Design review of a minibinder against a Corynebacterium serine aminopeptidase S33 domain-containing protein

Target sequence: MPKNNDHAAGDTPPPDGSWQQDILGPGYQSLTIPLGPDPDGETDVVCTLVRYRPDTGDGEDPANRPAVMWVHGMSDYFFHTGVAEFLHAHGFAVYALDLRKCGRSHREGQNWHYTTDLAHYFPDLTRATQLITRQYPTMIPLAHSTGGLIVAVWLDHLRTSSPDLHAAIPAVVMNSPWLDMMYPEPLRSLLMLLFRTVGRWWPTRFAPGGGLGLYGRSIHRDYHGEWEFDTEMKPVSGHRKPFGWLRAVTLGQQAVQKNQIDVGVDVLTLCSGKSWLKKIPSPDLMSSDGVLDVTQIRKWAPQLARPSSRVTVSPLEGAMHDVFLSREPVRTRALEVTVEWLRAR

Starting binder, 93 residues: DDDEDDEDFEEIIKILKVYKKMKKKLEHIEKLYKKAKDDDEYDEEYEKAFKKLKKFVKHYKKKLKNDDDENEEIYEFLDIILEFLDAAFGEED

The site is a largely hydrophobic helical stretch of the target, from P186 to W201, together with nearby loop residues and F243. Binder helix 1 lies along target P186, L190 and L193, and helix 2 meets target T197, W201 and W202. Helix 3 runs from target P186 and L187 to a patch formed by L191, F195, A207, P208 and F243.

Every structure and effect on binding described here comes from computation, with no experiment behind it. Each mutant is built on and compared with the reference, the best design so far, which is initially the starting binder. Mutations always refer to binder positions.

Mutant 1. Once D39→P and E47→R are made, the predicted interaction with the target stays about level with the reference. Loop position 39 has no lasting contact with the target in either form. On helix 2, E47 lies against target W202, while the arginine does not settle there, and binder F50 loses target L194. These contacts appear dispensable here. The reference is unchanged.

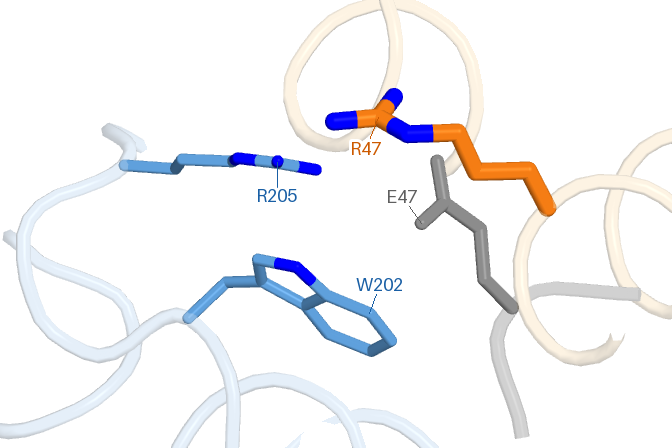
E47→R beside target W202 and R205, with the old side chain gray, the new one orange and target residues blue. These views use one predicted model apiece and draw its polar contacts as dashes; only those that persist from model to model count as bonds in the text.

Mutant 2. The pair E47→S and F77→W is expected to leave affinity roughly intact. The short serine only grazes target W202. On helix 3, tryptophan keeps the contacts of F77 with target P186 and L187 and extends to P184. Meanwhile binder L26 and I81 lose target L190, and binder F50 loses target L194, so the larger ring's gain may be offset elsewhere. Neither mutation is kept.

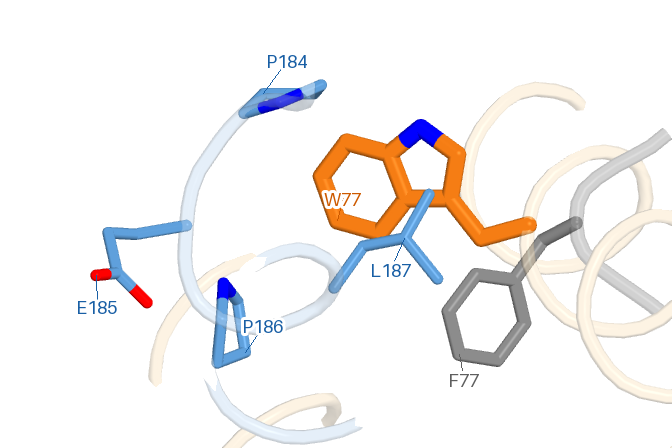
F77→W with target P184, E185, P186 and L187.

Mutant 3. Predicted affinity following E47→M and A87→R turns out lower. The mutant cannot be placed on the target with confidence, so its contacts are unknown. In the reference, A87 on helix 3 fits against target A207, P208 and F243, where a long, charged arginine could be hard to accommodate. Position 47 has already tolerated two other residues, which makes A87→R the likelier cause, though it is not tested alone. The reference stands.

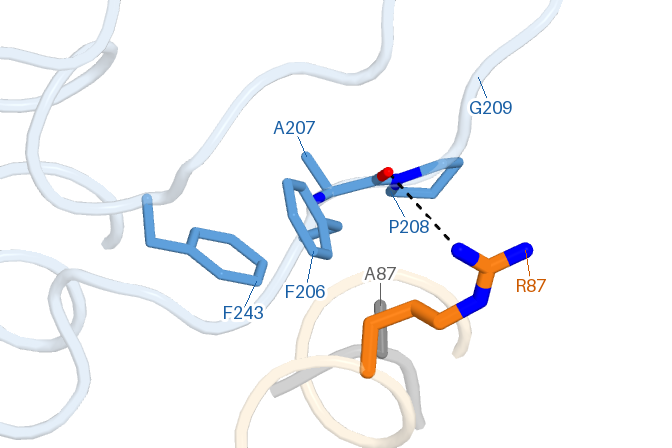
A87→R with target F206, A207, P208, G209 and F243.

Mutant 4. The Y33→W and F84→L changes seem to hurt modelled binding. Again no reliable bound arrangement emerges. Y33 on helix 1 only brushes target R200 in the reference, whereas F84 on helix 3 nestles among target L191, F195, A207, P208 and F243. Leucine is hydrophobic but smaller and not flat, so it may fill that patch poorly. The bulkier tryptophan could also contribute. Both are dropped.

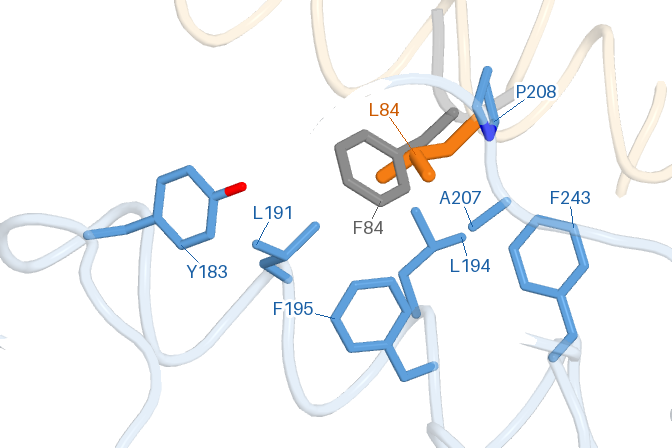
F84→L with target Y183, L191, L194, F195, A207, P208 and F243.

Mutant 5. The binder with D38→L and F84→E is predicted to bind far less avidly than the reference. Its position on the target is uncertain too. D38 sits in a loop without persistent target contacts, so suspicion falls on position 84. Glutamate would bring a negative charge into a nonpolar patch, giving up water with no obvious partner in return. The reference stays.

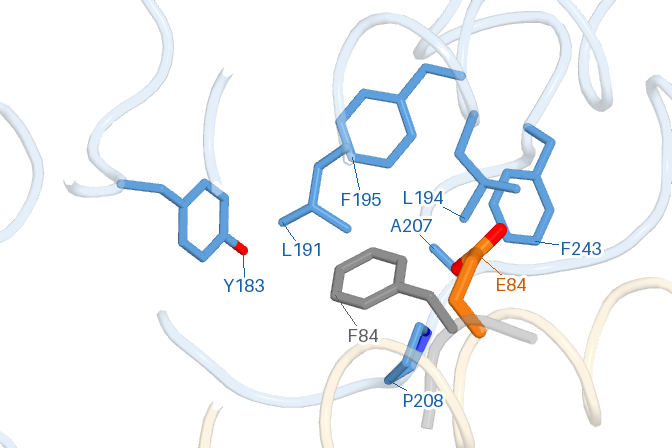
F84→E, with the mutant laid onto the earlier design's pose, among target Y183, L191, L194, F195, A207, P208 and F243.

Mutant 6. As a result of K37→Y and F89→L, computed affinity increases greatly. Loop residue K37 rests against target R200, and the tyrosine makes no regular target contact. At the end of helix 3, leucine keeps the contact of F89 with target W202 but gives up V198, while binder F84 gains target Y183. Removing a positive charge beside the target arginine may help, as may a smaller residue that lets helix 3 settle. The contacts alone do not explain so large a gain, and neither mutation can be credited separately. This mutant becomes the reference.

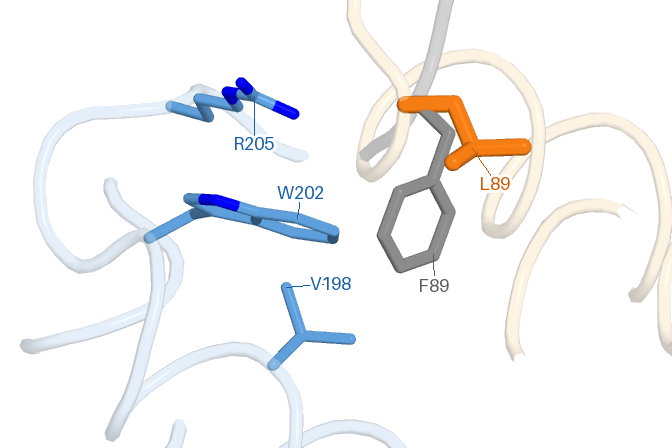
F89→L with target V198, W202 and R205.

Mutant 7. Once Y33→F and F84→Y are made, the modelled interaction is undermined. In the new reference, binder Y33 lies against target R200 and W201, and phenylalanine retains only W201. Tyrosine at 84 keeps the hydrophobic contacts and forms a hydrogen bond to target Y183. That bond may not repay the cost of putting a hydroxyl in a nonpolar setting, or the loss at position 33 may be responsible. Neither mutation is carried forward.

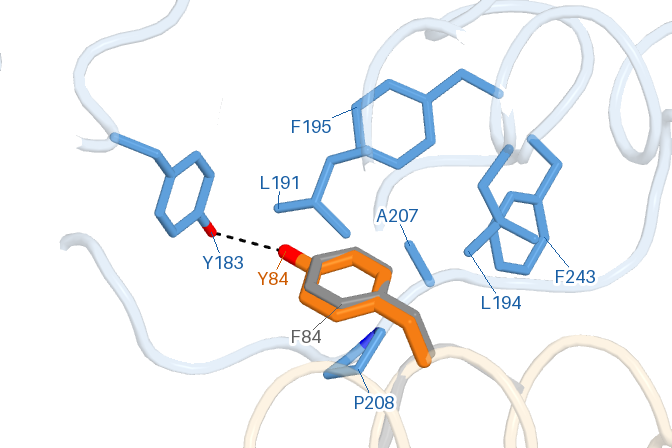
F84→Y with target Y183, L191, L194, F195, A207, P208 and F243.

Mutant 8. Introducing E30→D and E83→K is expected to leave affinity about where it was. On helix 1, aspartate keeps the contact with target T197 and adds a salt bridge to R200. On helix 3, lysine all but loses the contact E83 makes with target P208, and binder F77 gains target L190. Exposed salt bridges compete with water and often add little, which may apply here. The reference is retained.

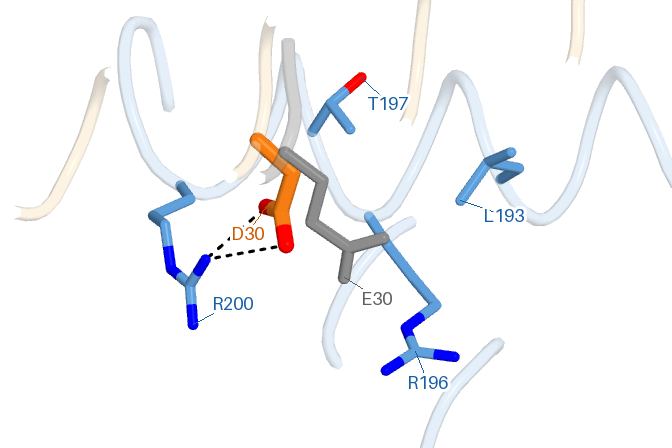
E30→D with target L193, R196, T197 and R200.

Mutant 9. Computed affinity following Y19→M and L26→R turns out much lower. Both positions are on helix 1. Y19 covers target P186 and L190, but methionine reaches only P186. L26 sits against target L190, L193 and L194, while arginine merely skims L193. Binder M22 also loses target L190, and binder Y33 loses target R200 and W201. A charge facing this row of leucines plausibly loosens much of the helix, although the lost ring may share the blame. The mutant is set aside.

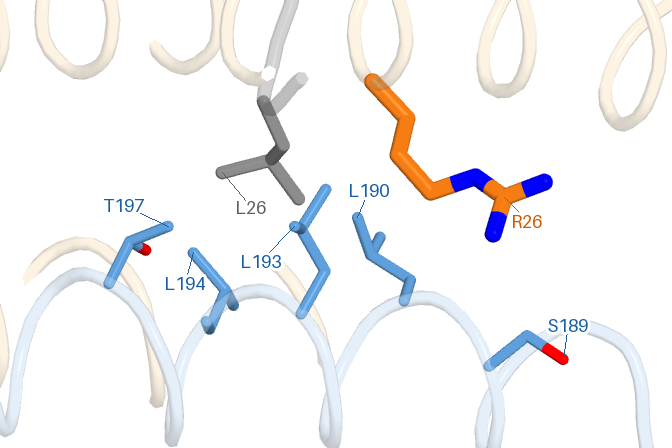
L26→R with target S189, L190, L193, L194 and T197.

Mutant 10. The Y19→L and F50→I changes seem to hurt predicted binding severely. Leucine at 19 still meets target P186 and L190. On helix 2, however, F50 spans target L194, V198 and W202, and the shorter, branched isoleucine holds none of them. Binder I15 also loses target P186, and binder L26 and I81 lose target L190. Both replacements are hydrophobic, which suggests that reach and shape matter as well. The reference does not change.

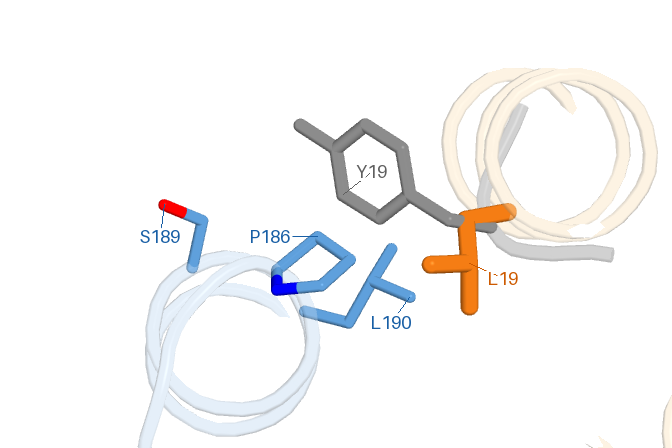
Y19→L with target P186, S189 and L190.

Mutant 11. The binder with L16→Y and Y46→F should, by prediction, bind more avidly than the reference. On helix 1, L16 hardly reaches target P186, whereas tyrosine lies against it, a common pairing of aromatic ring and proline. On helix 2, Y46 hydrogen bonds to the backbone of target T197 and contacts T197, W201 and W202; phenylalanine keeps only W201. Binder F50 also loses target L194. Better coverage of the proline may outweigh these losses, but the two effects are not separated. This mutant becomes the reference.

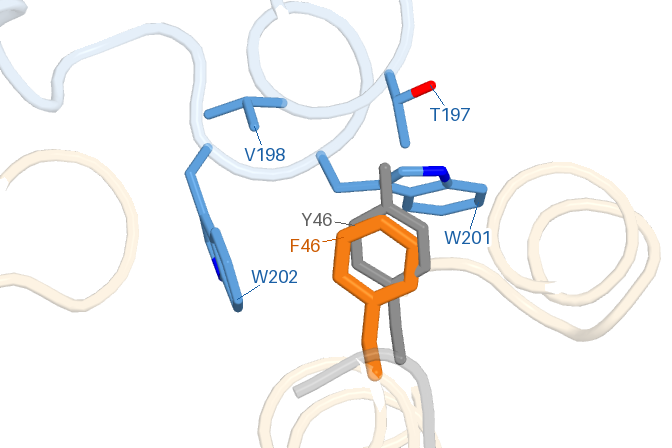
Y46→F with target T197, V198, W201 and W202.

Mutant 12. As a result of Y19→M and F84→Q, predicted affinity decreases. Methionine keeps target P186 and L190 but loses S189. Glutamine contacts target L194 and P208 and hydrogen bonds to the P208 backbone, yet leaves L191, F195, A207 and F243. Nearby, binder E83 loses target P208 and binder A87 loses target A207, while binder F77 and I80 gain target P184 and L191, respectively. A polar bond again seems a poor substitute for the phenyl ring's fit, though Y19→M may contribute. Neither is kept.

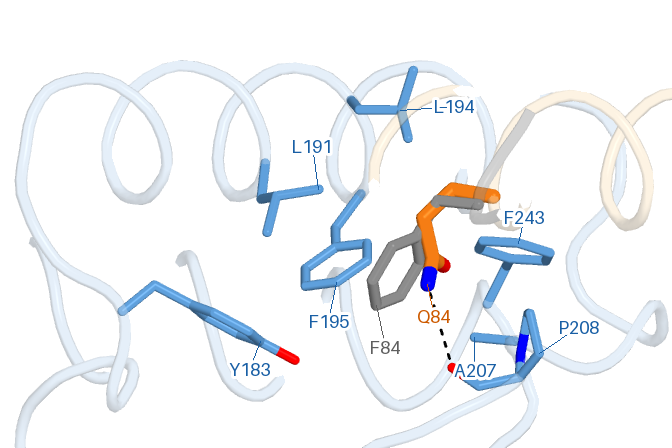
F84→Q with target Y183, L191, L194, F195, A207, P208 and F243.

Mutant 13. Once E30→T and D43→N are made, the computed interaction is essentially preserved. E30 only skirts target L193, R196 and T197, while threonine forms a hydrogen bond to T197. On helix 2, asparagine gives up the hydrogen bond from D43 to target W202 and remains only loosely in touch. The changes may cancel, or both may matter little. The reference stays.

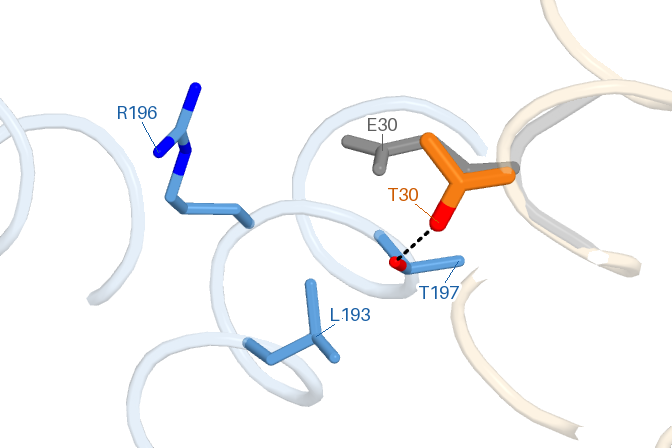
E30→T with target L193, R196 and T197.

Mutant 14. The combination of Y16→W and A87→G is expected to have little effect on affinity. Tryptophan lies against target P186 as tyrosine does. Glycine loses alanine's snug fit with target A207, P208 and F243, and only brushes R205, F206 and F243. Read alongside mutant 3, this suggests that position 87 tolerates shrinking better than a large, charged side chain. Neither mutation is adopted.

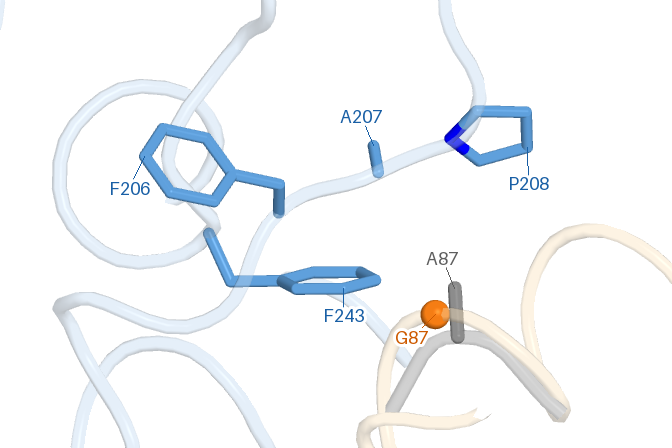
A87→G with target F206, A207, P208 and F243.

Mutant 15. Modelled affinity following M22→F and F46→N turns out lower. Position 22 still meets target L190, and position 46 still meets target W201. Binder L26 trades target L190 for T197, while binder K23 and F77 gain target L193 and L190, respectively. The contacts give no clear explanation. A small polar amide may cover the tryptophan less well than a ring, or the bulkier residue at 22 may shift helix 1. The reference stands.

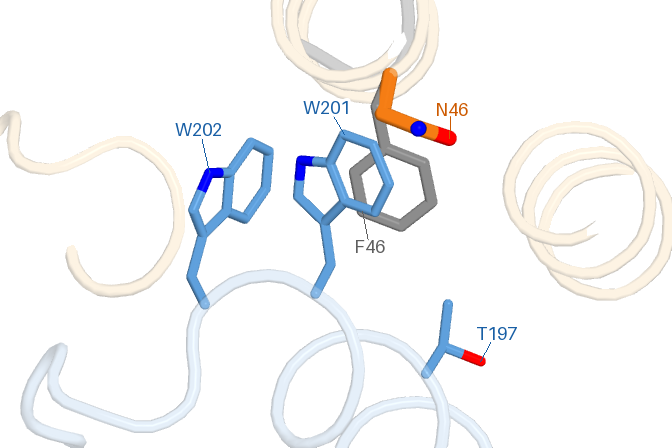
F46→N with target T197, W201 and W202.

The best design overall is mutant 11, which carries L16→Y, K37→Y, Y46→F and F89→L. Its interface is modelled with confidence, and its predicted binding is far better than that of the starting binder.

Final binder: DDDEDDEDFEEIIKIYKVYKKMKKKLEHIEKLYKKAYDDDEYDEEFEKAFKKLKKFVKHYKKKLKNDDDENEEIYEFLDIILEFLDAALGEED

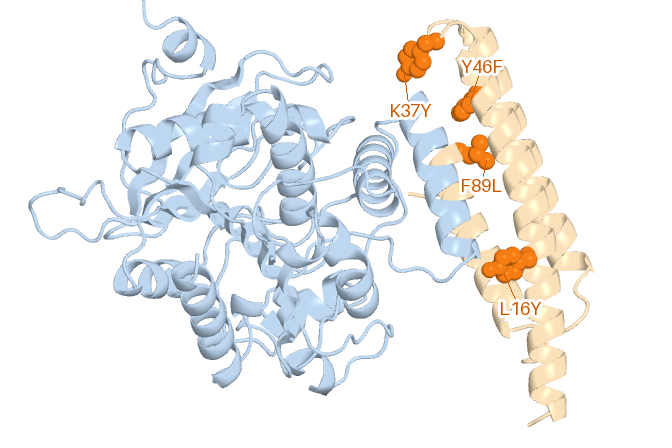
The whole final complex, with the target pale blue, the binder pale orange and side chains that differ from the start as orange spheres.

The predictions favor a binder that covers this site with well-fitted hydrophobic side chains, although paired mutations make each positional preference an inference. The most consistent preference is for phenylalanine at binder position 84, against target L191, L194, F195, A207, P208 and F243. Every mutant that replaces it fares worse, whether with leucine, glutamate, tyrosine or glutamine. Beside it, the models favor a small residue at 87, while the backbone of binder A88 hydrogen bonds to target R205.

Along target P186 to L194, the favored binder side chains are aromatic at 16 and 19, leucine at 26, and hydrophobic at 22, 77, 80 and 81. Near target V198, W201 and W202, the predictions favor phenylalanine at binder positions 46 and 50. Binder Y37 and L89 are best kept together, since the largest predicted gain comes with that pair.

Binder positions 30, 39, 43, 47 and 83 appear more permissive, and the new polar bonds at 30 bring no net predicted benefit. The changes to avoid are a charge at 26, 84 or 87, smaller replacements for the rings at 19, 46, 50 and 84, and trading hydrophobic fit at 84 for a hydrogen bond.